# Designing a nanobody against a Corallococcus STAS domain protein

The target is a STAS domain-containing protein from Corallococcus.

Target sequence: MEPSSATVRTLTPTESELAGAGVPLLLADAQRAFSAGVTTLLLDLRRVSRLDARAADTLVRLARRAPGHVRLVLLSPAPSARFILQALRLKEIFEIHEDAAEVLRAAS

Starting nanobody, numbered sequentially along the chain: QVQLVETGGGLVQAGGSLRLSCAASGSISSIIKMGWFRQAPGKEREFVATIAIRLGIPYYADSVKGRFTISRDNGKNMVYLQMHSLKPEDTAIYYCAAKTNPKPNNEGNYKYWGQGTQVTVSS

Co-folded model of the target and the binder:
Amino acid sequence: MEPSSATVRTLTPTESELAGAGVPLLLADAQRAFSAGVTTLLLDLRRVSRLDARAADTLVRLARRAPGHVRLVLLSPAPSARFILQALRLKEIFEIHEDAAEVLRAAS
Amino acid sequence: QVQLVETGGGLVQAGGSLRLSCAASGSISSIIKMGWFRQAPGKEREFVATIAIRLGIPYYADSVKGRFTISRDNGKNMVYLQMHSLKPEDTAIYYCAAKTNPKPNNEGNYKYWGQGTQVTVSS
């Protein structure tokens, strides 16, 4: 079943928003997207060079806020980030893609 | 392959409680989420609740939030649906279902299905 319209929201978190003082801002942005009824939340991690356990915890906290019908996507994380995502099994709650076109094709 | 077996269905008075269990066997390492759908007579099957097996993140349909609790065991091959404050509209066949991908909780994303267990809530 498809929603009557697909709505994609992209967030481009900084390293501070993933693991530092900016975390509340990222979580608030995600919550606003969920409250607005998005069907897909994309987190663009292409400019993130490092992802540690604190950032992984933030991603889990974000996922816990997501409605079950919302698709959660991470775009092109750095190679070290992919390792941490696998080690913490985050690939089980986030789809990981290299570009946004891949996400849009998978959604249709 | 994966087999899912539900237990715990039955007849209960409105306001009562019931606990459903689902046992998974076979190639269970590929399972990412396990949960429950239900189908009332004459209606489409609808999502009830699911849980991310390894991270323990639960998801609920709005109609059951606050009344139902989904959980899993330490071996991650059993999932439970604790139902409280049951209403006649909860009457349905409850199906255990499992998925191997992180896509949304839509029925079409669930690969494995149990045979279902009847829950009947009398007024």

Every structure and binding outcome here is a computational prediction, not a measurement.

## Step 1

We begin with I32L in CDR1 and R54K in CDR2, and predicted binding is essentially unchanged. Leu32 rests against target Glu92, as isoleucine does. Lys54 gives up arginine's salt bridge to Glu92 for a backbone hydrogen bond, but also leaves the like-charged target Arg89, so the effects may cancel. The starting design remains our baseline.

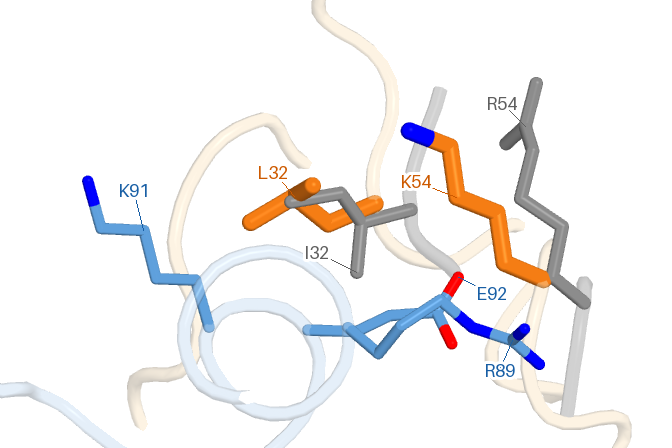
R54K and I32L near target Arg89, Lys91 and Glu92, with old side chains gray, new ones orange and target residues blue. Here and below, any dashes link polar atoms that lie close in one sampled model; only those that persist from model to model count as bonds in the text.

## Step 2

I32V with N106Y is predicted to strengthen binding. Val32 keeps the contact with target Glu92. In CDR3, Asn106 has no steady partner, whereas tyrosine reaches target His69. That added ring contact is the likelier explanation, and both edits enter the baseline.

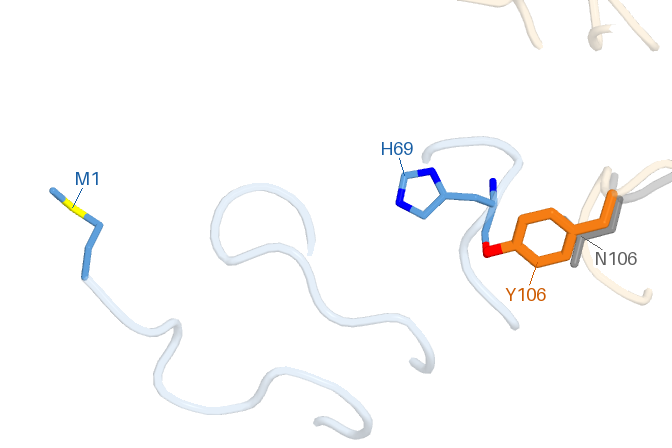
N106Y with target Met1 and His69.

## Step 3

With V32R, P58Y and P104N, predicted binding is sharply reduced, and no reliable complex emerges. In the baseline, Val32 meets target Glu92, Pro58 grazes Arg64, and Pro104 lies against His69 and Arg71. Replacing two prolines could loosen the loops, but we cannot single out a cause.

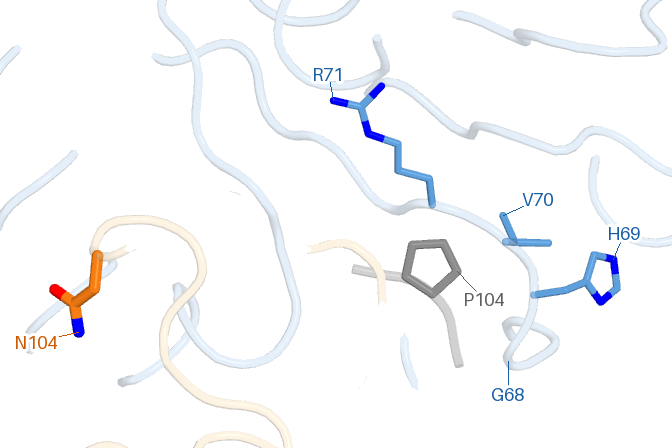
P104N overlaid on the earlier pose, beside target Gly68 through Arg71.

## Step 4

K103R and P104A, both in CDR3, give what is expected to be a weaker binder. Arg103 touches target Glu95 just as lysine does. Ala104 holds on to target Arg71 but loses His69, which may account for the drop. We keep neither.

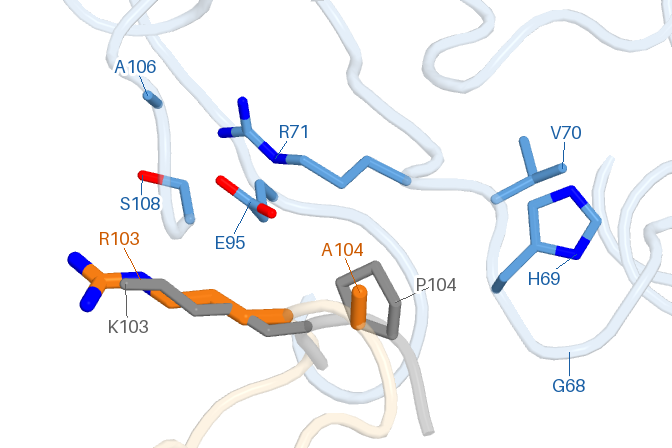
K103R and P104A near target His69, Arg71 and Glu95.

## Step 5

Now take R54K with P104Y: predicted binding is greatly reduced, with no dependable placement on the target. Lys54 is tolerated in step 1, so suspicion falls on the tyrosine, which may be too large for proline's place against target His69 and Arg71.

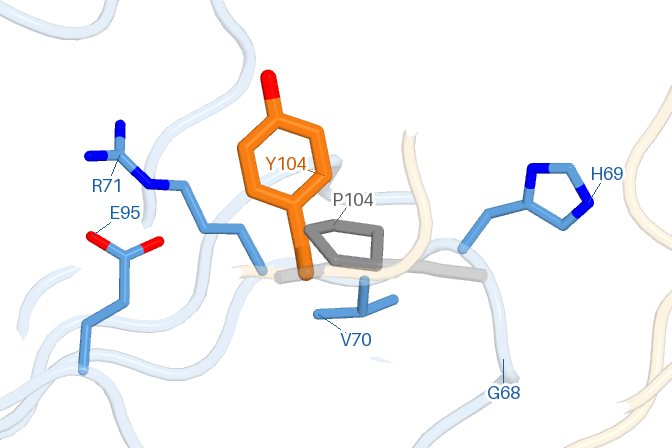
P104Y near target His69, Arg71 and Glu95.

## Step 6

Pair K33S with P104A, and predicted binding is improved. In CDR1, Lys33 only brushes target Glu92, and serine makes no steady contact. Ala104 this time keeps target His69 and releases Arg71, while binder Tyr59 gains a hydrogen bond to the backbone of target Ala63.

Compare step 4: the same alanine fares differently in different company. Perhaps the shorter side chain at 33 lets the loops settle. Both edits carry forward.

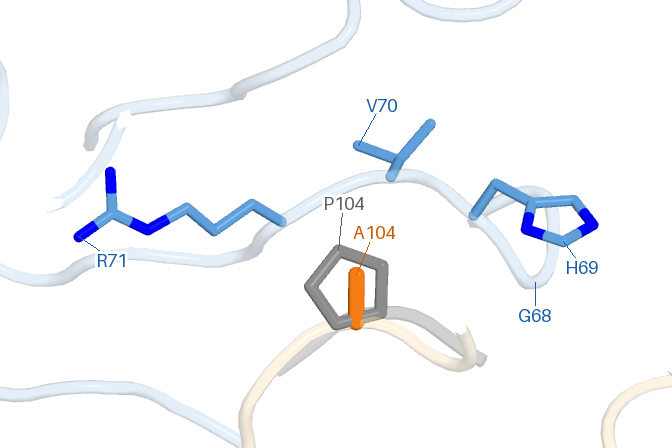
P104A beside target Gly68 through Arg71.

## Step 7

I57Y and Y59R, both in CDR2, are predicted to weaken binding severely, leaving the docking uncertain. Baseline Ile57 nestles against target Val60, Arg64 and Ile93, while Tyr59 bonds to Ala63 and touches Gly68. A ring at 57 may crowd that largely hydrophobic patch, and arginine is a poor mimic of tyrosine.

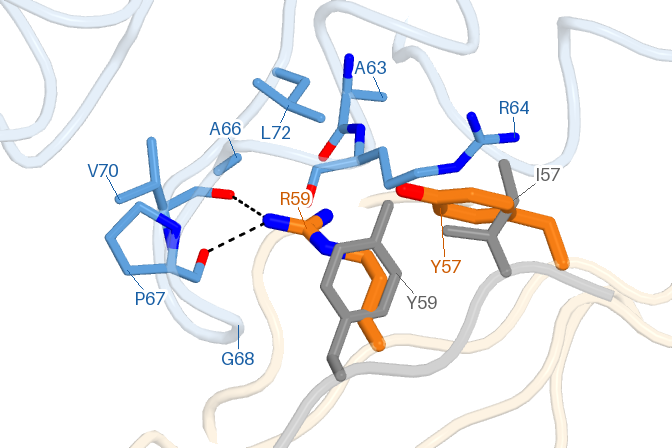
I57Y and Y59R near target Ala63, Arg64 and Gly68.

## Step 8

The L55V and Y106M variant is expected to be a much weaker binder. In CDR2, the shorter Val55 retains target Ile93 but loses Arg89. Met106 touches target Ser108, abandoning both tyrosine's contact with His69 and its hydrogen bond to that residue's backbone. Binder Asn105 also loses its backbone bond to target Gly68, so both loops appear to lose their grip.

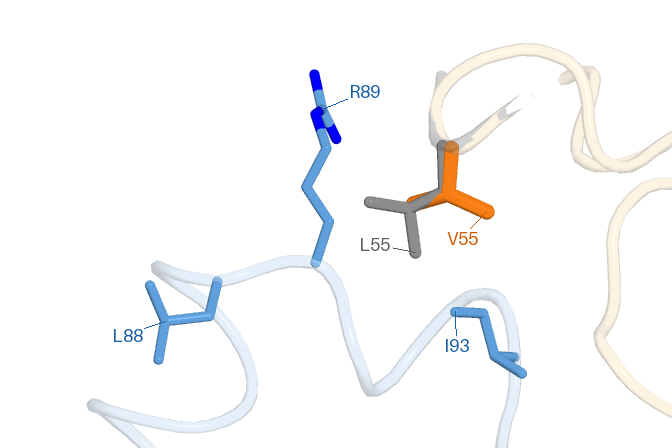
L55V with target Leu88, Arg89 and Ile93.

## Step 9

Predicted binding is much reduced by A52G and P102H, and no convincing complex forms. Ala52 in CDR2 only skims target Ile93, but Pro102 in CDR3 lies along the whole stretch from Glu92 to Glu95. Histidine may disrupt that fit, though glycine could also make CDR2 too flexible.

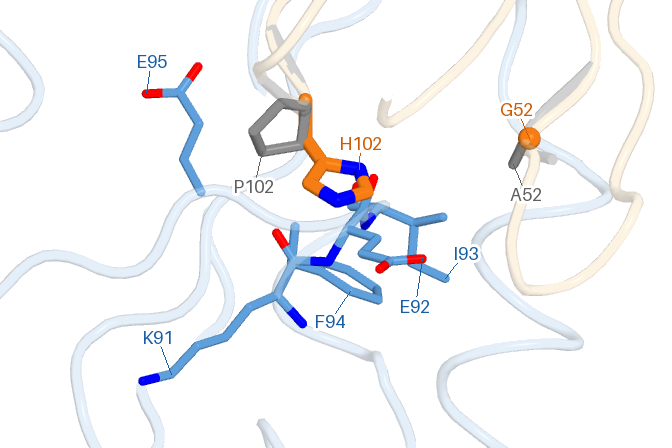
A52G and P102H overlaid on the earlier pose, along target Lys91 through Glu95.

## Step 10

M34T, G56Y and K103R leave predicted binding about the same. Position 34 makes no steady target contact either way, and 103 stays at the fringe of target Glu95. Tyr56 and its neighbor Leu55 gain backbone hydrogen bonds to target Arg64, but contacts with target Arg89, Val60 and His69 slip. It looks like an even trade, and the baseline stands.

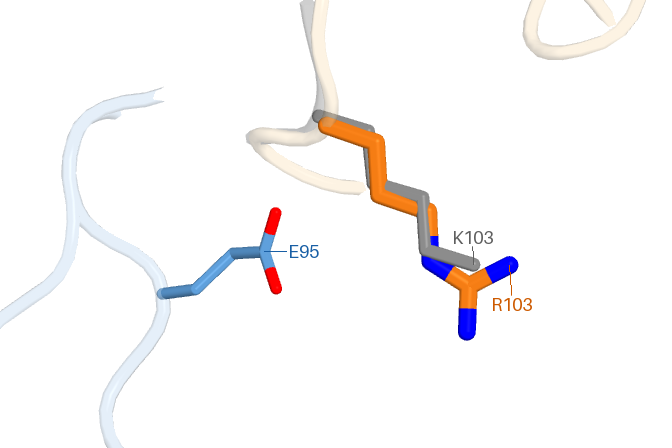
K103R with target Glu95.

## Step 11

Next come G56W and A104Y, which are predicted to weaken binding substantially. Trp56 makes the same backbone bond to target Arg64 that tyrosine does in step 10. Tyr104, however, trades target His69 for Pro3 and Arg71, and binder Asn105 and Tyr106 lose their hold on Gly68 and His69. As in step 5, a large ring at 104 seems to get in the way.

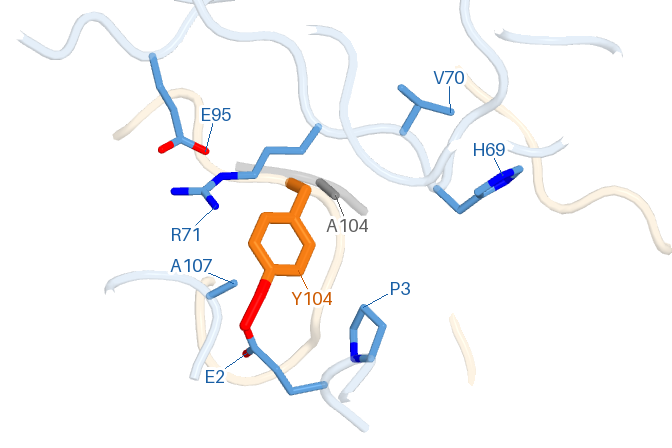
A104Y near target Pro3, His69 and Arg71.

## Step 12

With Y59F and P102T, predicted binding is reduced. Lacking the hydroxyl, Phe59 loses the bond to target Ala63 and moves to Leu72. Thr102 gains a hydrogen bond to the backbone of target Phe94 but drops Glu95. Target Gly68 also switches its backbone bond from binder Asn105 to Tyr60, suggesting a shifted, less favorable fit. We keep neither edit.

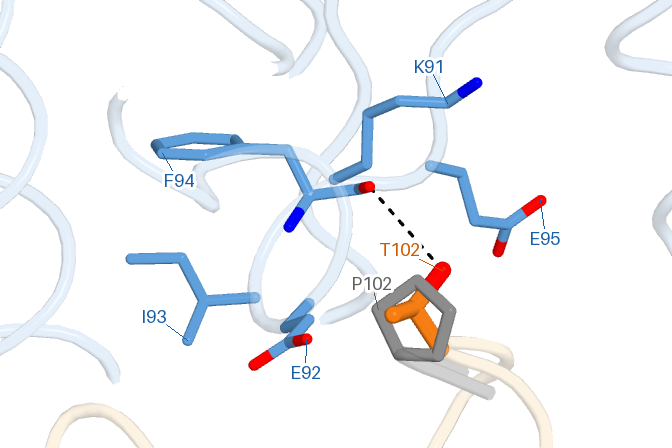
P102T along target Lys91 through Glu95.

## Step 13

V32E, R54D and K103Y make what is expected to be a far weaker binder, with no trustworthy docking. Val32 and Arg54 both face target Glu92, so acids there plausibly repel it, and the salt bridge is forfeited. Tyr103 also removes a positive charge near target Glu95.

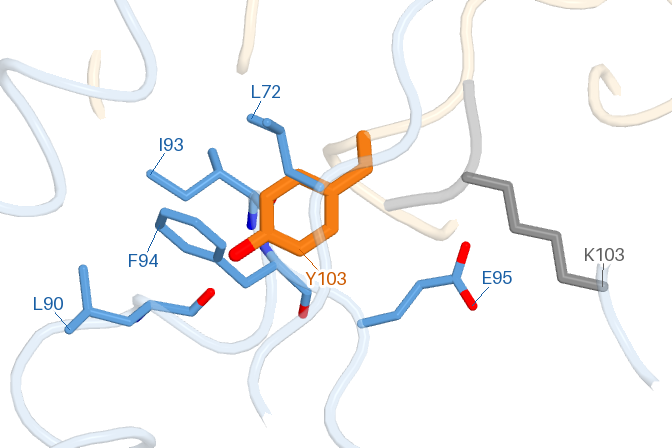
K103Y overlaid on the earlier pose, near target Ile93, Phe94 and Glu95.

## Step 14

For I57E with Y106S, predicted binding is again heavily reduced, and the complex is unresolved. Glutamate would bring charge against target Val60 and Ile93, while serine is probably too short to replace tyrosine at target His69. Either could be responsible.

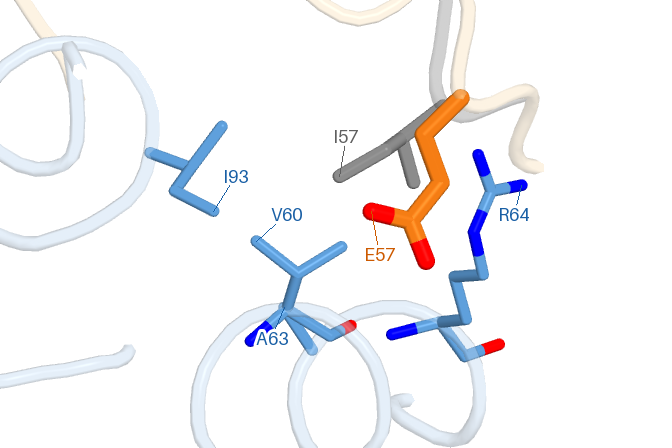
I57E overlaid on the earlier pose, with target Val60, Ala63, Arg64 and Ile93.

## Step 15

P58I, T100D and K103R together are predicted to strengthen binding. Neither Ile58 nor Asp100 touches the target steadily, while Arg103 makes fuller contact with target Glu95 than lysine does. Binder Ala104 gains target Arg71, and Tyr106 gains Glu2. Since K103R brings no gain in steps 4 or 10, the other edits may help by shaping the loops. All three join the baseline.

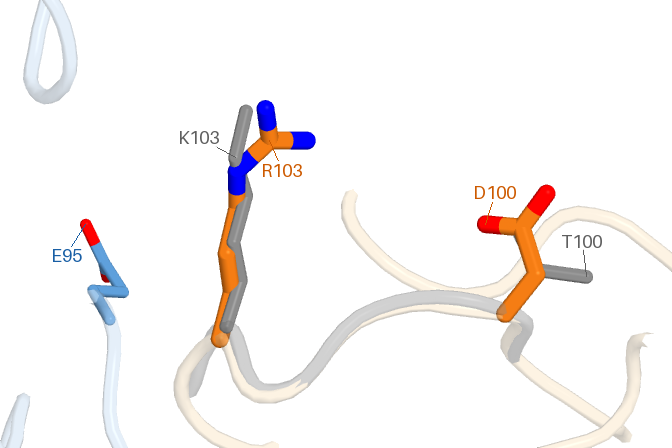
T100D and K103R with target Glu95.

## Step 16

Combining L55G, Y59L and Y106A is predicted to weaken binding drastically, and no credible complex remains. These edits strip away the leucine against target Arg89 and Ile93, along with the tyrosines bonded to the backbones of target Ala63 and His69. The combined loss is probably too much.

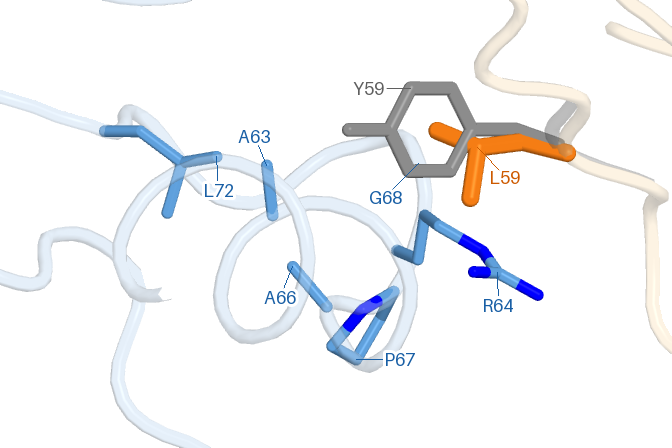
Y59L overlaid on the earlier pose, near target Ala63, Ala66 and Gly68.

## Step 17

R54N with E107P is expected to give a stronger binder. Asn54 replaces the salt bridge to target Glu92 with a hydrogen bond, and touches target Arg89 without arginine's like charge. A neutral polar group seems to suit these oppositely charged neighbors. Position 107 makes no steady contact either way, though proline might stiffen CDR3. Framework Phe47 also gains contact with target Gly68 and His69. We keep both edits.

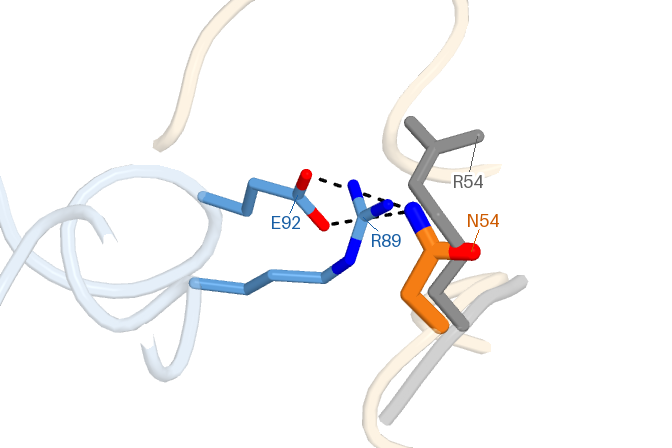
R54N with target Arg89 and Glu92.

## What this target wants from a binder

The best design carries I32V, K33S, R54N, P58I, T100D, K103R, P104A, N106Y and E107P. It has a confidently modelled interface and is predicted to bind far more strongly than the start.

Its sequence is: QVQLVETGGGLVQAGGSLRLSCAASGSISSIVSMGWFRQAPGKEREFVATIAINLGIIYYADSVKGRFTISRDNGKNMVYLQMHSLKPEDTAIYYCAAKDNPRANYPGNYKYWGQGTQVTVSS

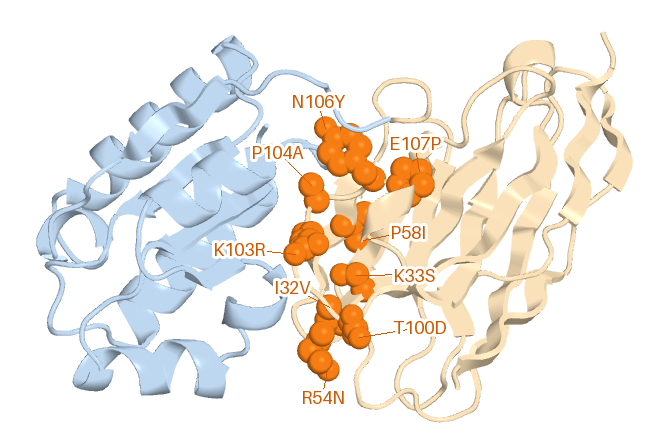
The final complex, with the target pale blue, the binder pale orange and changed side chains as orange spheres.

Because edits always come in groups, these preferences are inferences. In CDR1 and CDR2, the predictions favor an aliphatic residue at 32 against target Glu92, and neutral, polar Asn54 between target Arg89 and Glu92. They favor Leu55 against target Ile93, Ile57 against target Val60, and Tyr59 bonded to the backbone of target Ala63.

In CDR3, they favor Pro102 along target Glu92 to Glu95, a basic residue at 103 near Glu95, and a compact alanine or proline at 104. Binder Asn105 holds the backbone of target Gly68, and Tyr106 covers target His69.

The predictions argue against charge at 32 or 57, an acid at 54, and a large ring at 57 or 104. They also disfavor shortening Leu55 or replacing Tyr59, Pro102 or Tyr106.